Biochemist: The target is a bacterial multi-ubiquitin domain-containing protein: MEKHSNKQIIDDIIDLEQYAKKGEKPPKGKRYRIRIDKDYYVVDVSEMTGREILVLAGKTPPERFRLDQKLKGGATQKIELSDIVDLTTPGMERFMTLPLDQTEGGV

The starting minibinder is: QSPAELERAIEDALAVRNQLLRNPDEVPDPELYAELLRQSDRLRALYRRFKAVEGRDPALNREIERAMRDFERALAAYRRAANQ

Structural biologist: Every structure and binding outcome here is a prediction from a modelled interface, not a measurement.

Biochemist: Binder E11, in helix 1, lies against target R51 and forms a salt bridge with it. Does E11W favour or disfavour binding?

Structural biologist: It is predicted to disfavour binding, so the start remains our reference, the best design so far. The tryptophan has no reliable placement. Losing the charge pair with R51 is a plausible cause.

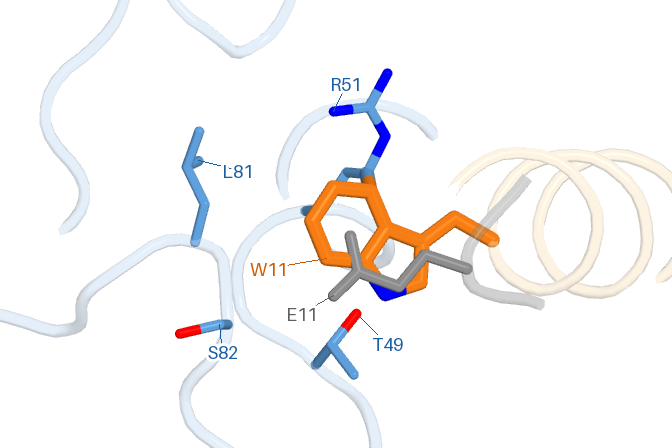
E11W beside target T49, R51, L81 and S82, with the old side chain gray, the new one orange and target residues blue. Only one of the repeated predictions is pictured each time, with dashes for its possible hydrogen bonds; the text counts only contacts that most of the models share.

Biochemist: Binder Y33, in helix 2, touches target I10 and D44 and hydrogen-bonds to D44. Is binding up, down or flat with Y33M?

Structural biologist: Down, in the prediction. The methionine's position is uncertain, but it lacks both the ring and the hydroxyl, and either could matter.

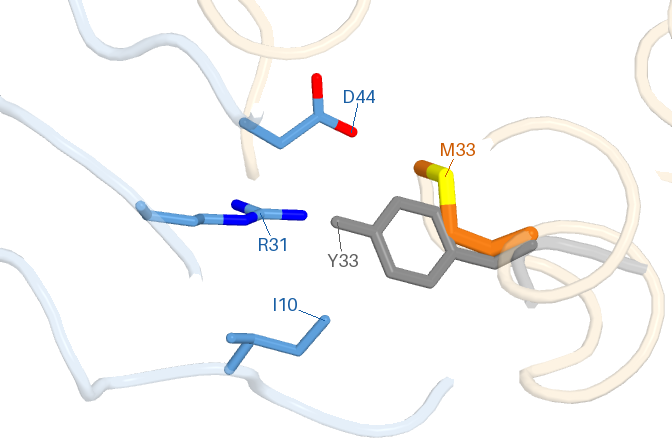
Y33M laid onto the reference pose, near target I10, R31 and D44.

Biochemist: Binder V27, in the loop, rests on target I10. How would V27A change the interaction?

Structural biologist: It would be expected to weaken it. No dependable pose emerges, though alanine may be too short to keep that hydrophobic contact.

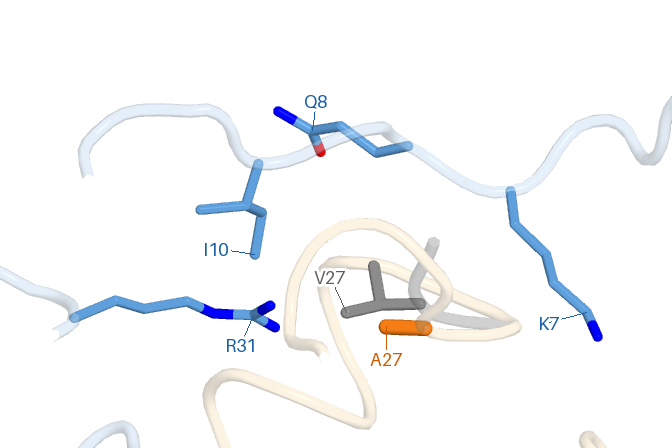
V27A laid onto the reference pose, near target K7, Q8, I10 and R31.

Biochemist: Binder A15, in helix 1, sits against target E52 and V55. Tell me plainly whether A15V helps or harms.

Structural biologist: It helps predicted binding greatly, and this variant becomes the reference. Valine keeps those neighbours and also reaches target R51, probably filling space that alanine leaves empty. Elsewhere, binder E11 trades packing against R51 for target S82, binder L21 meets target D44, and binder P24 loses its backbone hydrogen bond to target R31 and its contact with V42.

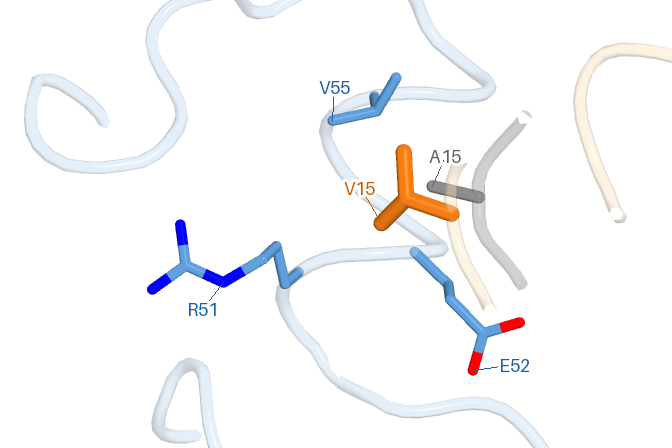
A15V among target R51, E52 and V55.

Biochemist: Binder R44, in helix 2, touches target V45 and E47, hydrogen-bonds to the E47 backbone and forms a salt bridge with E52. Is binding better with R44Y?

Structural biologist: No, it is predicted to be far worse. Tyrosine cannot be placed with confidence. Being neutral and rigid, it presumably cannot reproduce arginine's polar network.

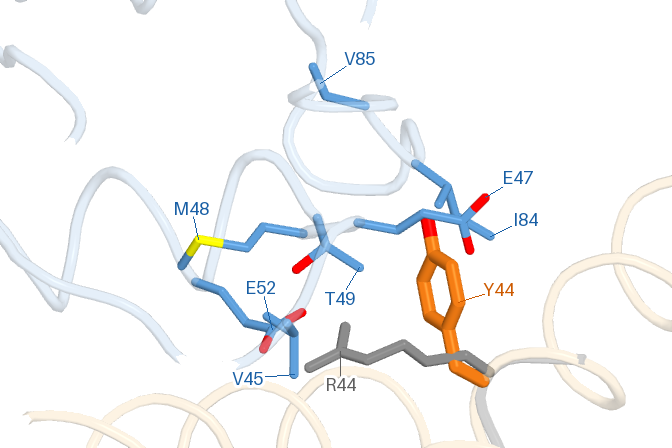
R44Y laid onto the reference pose, with target residues including V45, E47 and E52.

Biochemist: Binder R8, in helix 1, forms a salt bridge with target E63 but also lies against the like-charged target R51. Does R8M favour or disfavour binding?

Structural biologist: It probably disfavours it, though the prediction leaves some doubt. Methionine makes no lasting contact with the target. The lost salt bridge may outweigh any relief from repulsion.

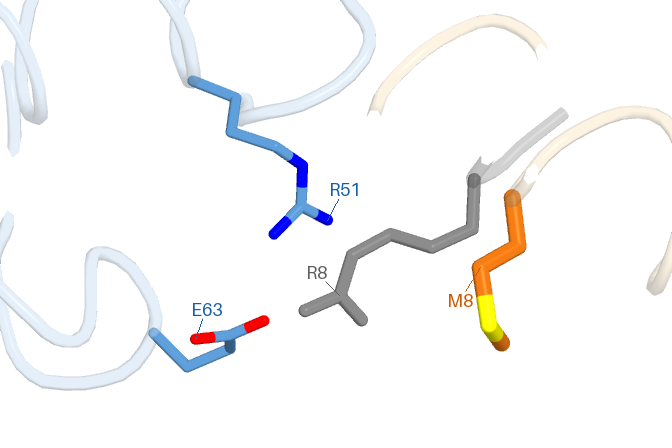
R8M with target R51 and E63.

Biochemist: Binder L21, in the loop, now contacts target D44. Up, down or flat for L21P?

Structural biologist: Up, by a large predicted margin, so the reference now carries A15V/L21P. Proline itself has no persistent target contact. Binder R17 gains contact with target V45, and binder N18 and Y47 gain hydrogen bonds to the backbones of target E52 and S82, respectively. Meanwhile, binder Q19 leaves target V55, binder P24 leaves target R31, and binder Y33 loses its hydrogen bond to target D44. Proline restricts the backbone, so it may shape the loop in a way that seats the helices better.

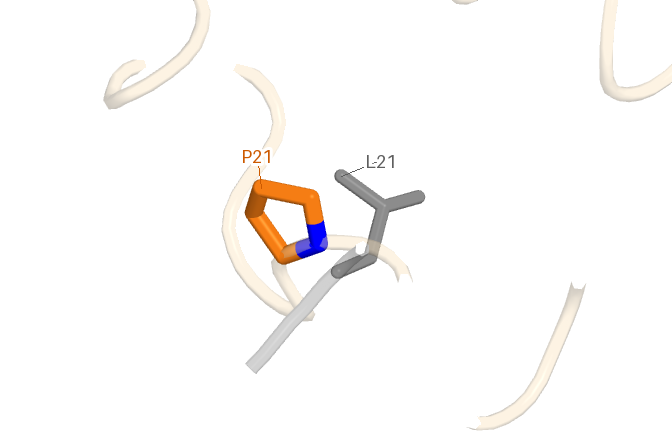
L21P, with the earlier binder laid onto the new pose.

Biochemist: Binder V15 nestles against target R51, E52 and V55. How would V15W change the interaction?

Structural biologist: It would weaken it greatly, according to the prediction. There is no trustworthy pose, but the indole is probably too bulky for this space.

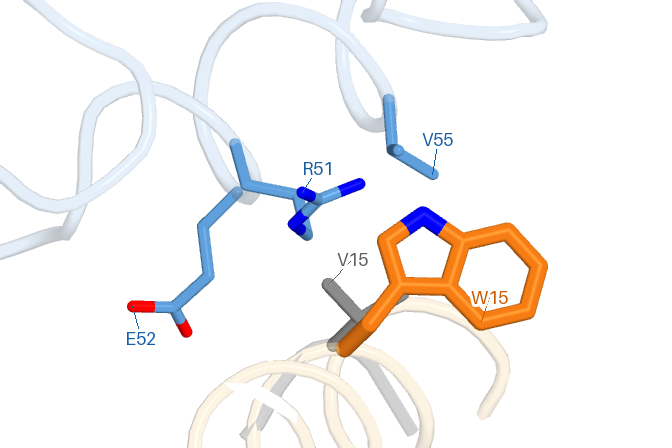
V15W laid onto the reference pose, among target R51, E52 and V55.

Biochemist: Binder A34, in helix 2, has no consistent contact with the target. Does A34E help or harm?

Structural biologist: Neither, really. Predicted binding is about the same, and the reference keeps alanine. Glutamate finds no partner either, which likely explains why the added charge matters little.

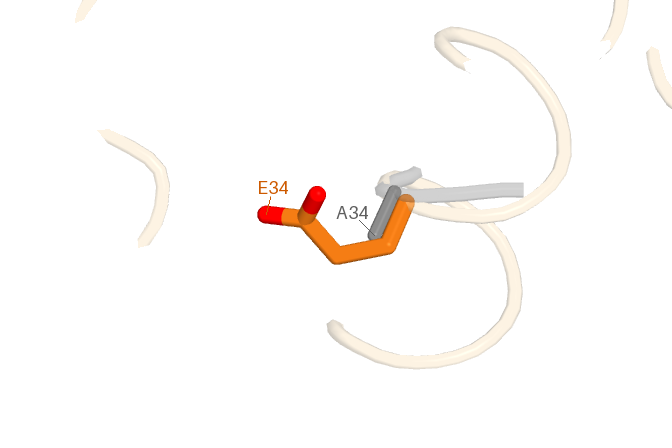
A34E, with no target residue close enough to draw.

Biochemist: Back to binder R44, with its contacts to target V45 and E47 and its salt bridge to E52. Does the binder bind better with R44H?

Structural biologist: No, computed binding is much worse, and the pose is unresolved. Histidine is shorter and mostly uncharged at neutral pH. Together with R44Y, this suggests the site needs arginine's reach and positive charge.

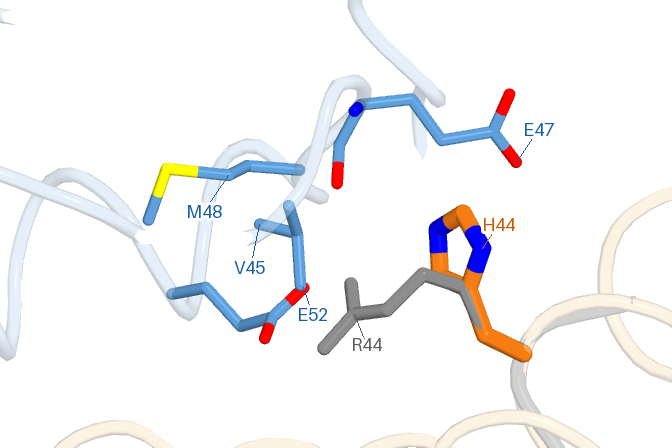
R44H laid onto the reference pose, near target V45, E47, M48 and E52.

Biochemist: V15A puts the binder's original alanine where valine touches target R51, E52 and V55. Does that favour or disfavour binding?

Structural biologist: It strongly disfavours predicted binding. Alanine only grazes E52. Valine's extra packing therefore seems to matter even with P21 in the binder's loop.

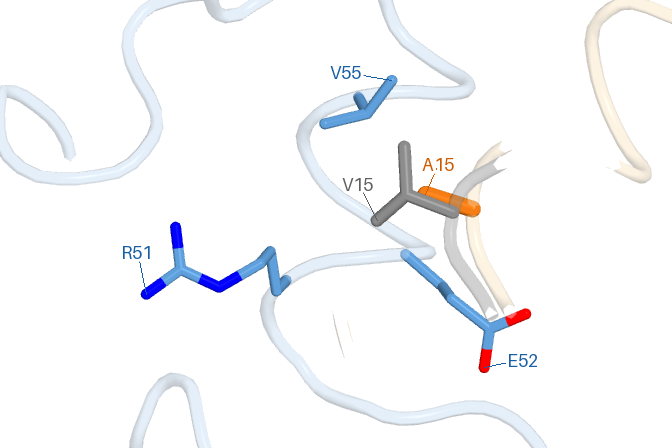
V15A with target R51, E52 and V55.

Biochemist: Binder L14, in helix 1, leans on target E52. Up, down or flat with L14Y?

Structural biologist: Down, and steeply, in the prediction. The new contacts cannot be read reliably. The longer, stiffer tyrosine may crowd the area around E52.

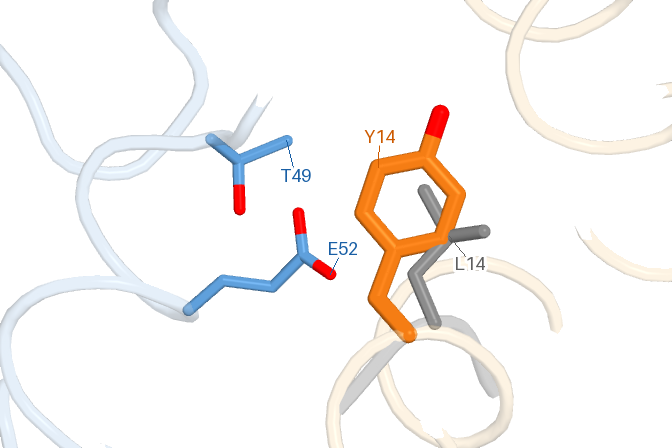
L14Y beside target T49 and E52.

Biochemist: Binder E26, in the loop, has no regular partner on the target. How would E26S change the interaction?

Structural biologist: It likely wouldn't change it, going by the prediction, so glutamate stays. Serine makes no stable contact either, suggesting this side chain contributes little to the interface.

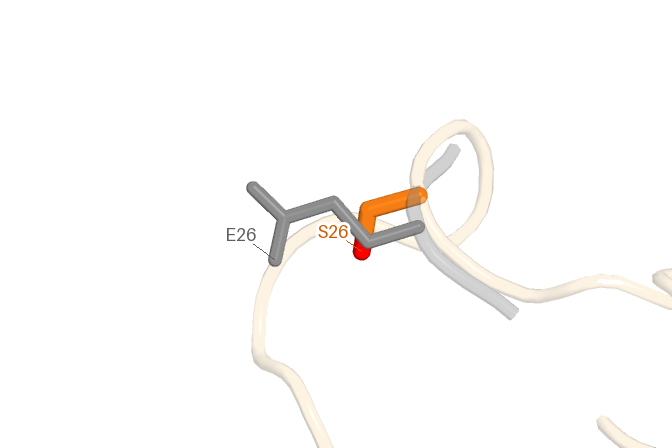
E26S, with no target residue near enough to show.

Biochemist: Take binder V15 again, against target R51, E52 and V55. Plainly, does V15L help or harm?

Structural biologist: Neither, really. Modelled binding is about level, and the reference keeps valine. Leucine touches the same residues, while binder R48 gains packing against target E47 and binder L14 loses its contact with target E52. The site seems to suit a medium aliphatic side chain, with alanine too small and tryptophan too large.

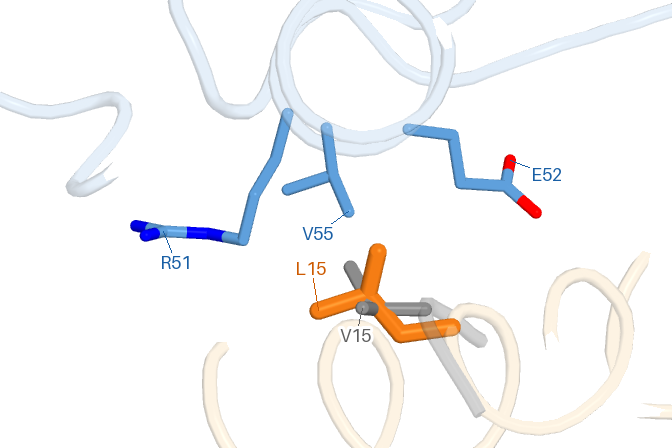
V15L among target R51, E52 and V55.

Biochemist: Binder R8 pairs with target E63 while sitting close to target R51. Is binding better with the charge reversed, in R8E?

Structural biologist: No, it is expected to be far worse, and the variant has no well-defined pose. Glutamate could in principle pair with R51, but it gives up the E63 salt bridge and may repel that residue. As with R8M, pairing with E63 appears to matter more than avoiding the like charge.

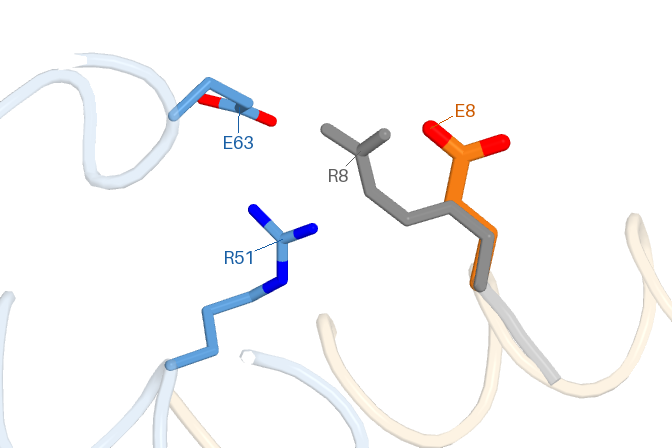
R8E laid onto the reference pose, near target R51 and E63.

Biochemist: Binder N18, in helix 1, hydrogen-bonds to the backbone of target E52 and touches L56. Does N18T favour or disfavour binding?

Structural biologist: It favours binding in the prediction, and the mutation joins the reference. Threonine loses the hydrogen bond but fits against both E52 and L56. Its methyl group may suit this partly hydrophobic patch better than an amide does.

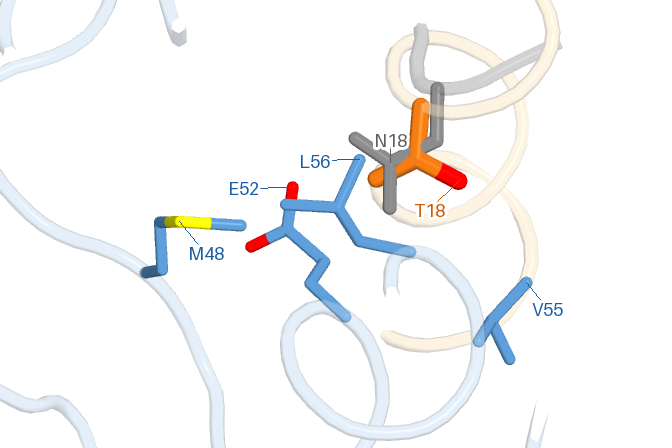
N18T with target M48, E52, V55 and L56.

Biochemist: Which design ranks best overall?

Structural biologist: The A15V/L21P/N18T variant, which has a confidently modelled interface and is predicted to bind far better than the start: QSPAELERAIEDALVVRTQLPRNPDEVPDPELYAELLRQSDRLRALYRRFKAVEGRDPALNREIERAMRDFERALAAYRRAANQ

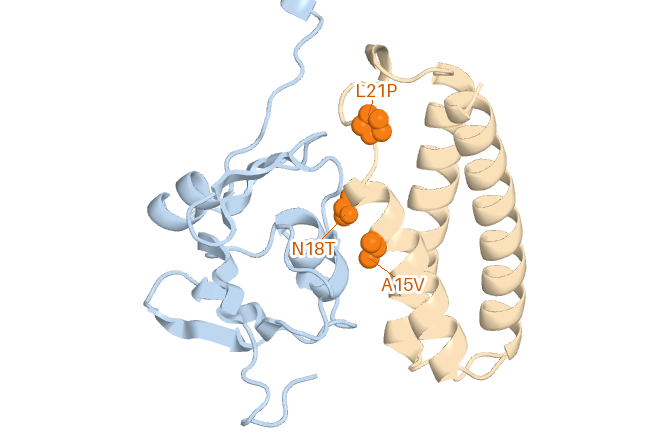
The whole final complex, with the target pale blue, the binder pale orange and the side chains changed by A15V/L21P/N18T as orange spheres.

Biochemist: So what does this target want from a binder?

Structural biologist: The predictions favour compact side chains from helix 1 against target R51, E52, V55 and L56: leucine at binder position 14, valine or leucine at 15, and threonine at 18. They also favour proline at 21, apparently for an indirect effect.

Around that patch they favour complementary charges, pairing binder R8 with target E63, binder E11 with target R51, and binder R44 with target E52. Binder R17 and R48 form salt bridges with target D44 and E47, and binder Y47 and K51 engage target S82 and I84, though no variant tests those positions.

The predictions argue against removing the charges at binder positions 11, 44 and probably 8, reversing the charge at 8, placing large aromatics at 14 or 15, or shrinking 15 to alanine. Binder V27 and Y33 are preferred to their replacements in the starting design, although neither is part of the final interface. Binder positions 26 and 34 tolerate the mutations tried.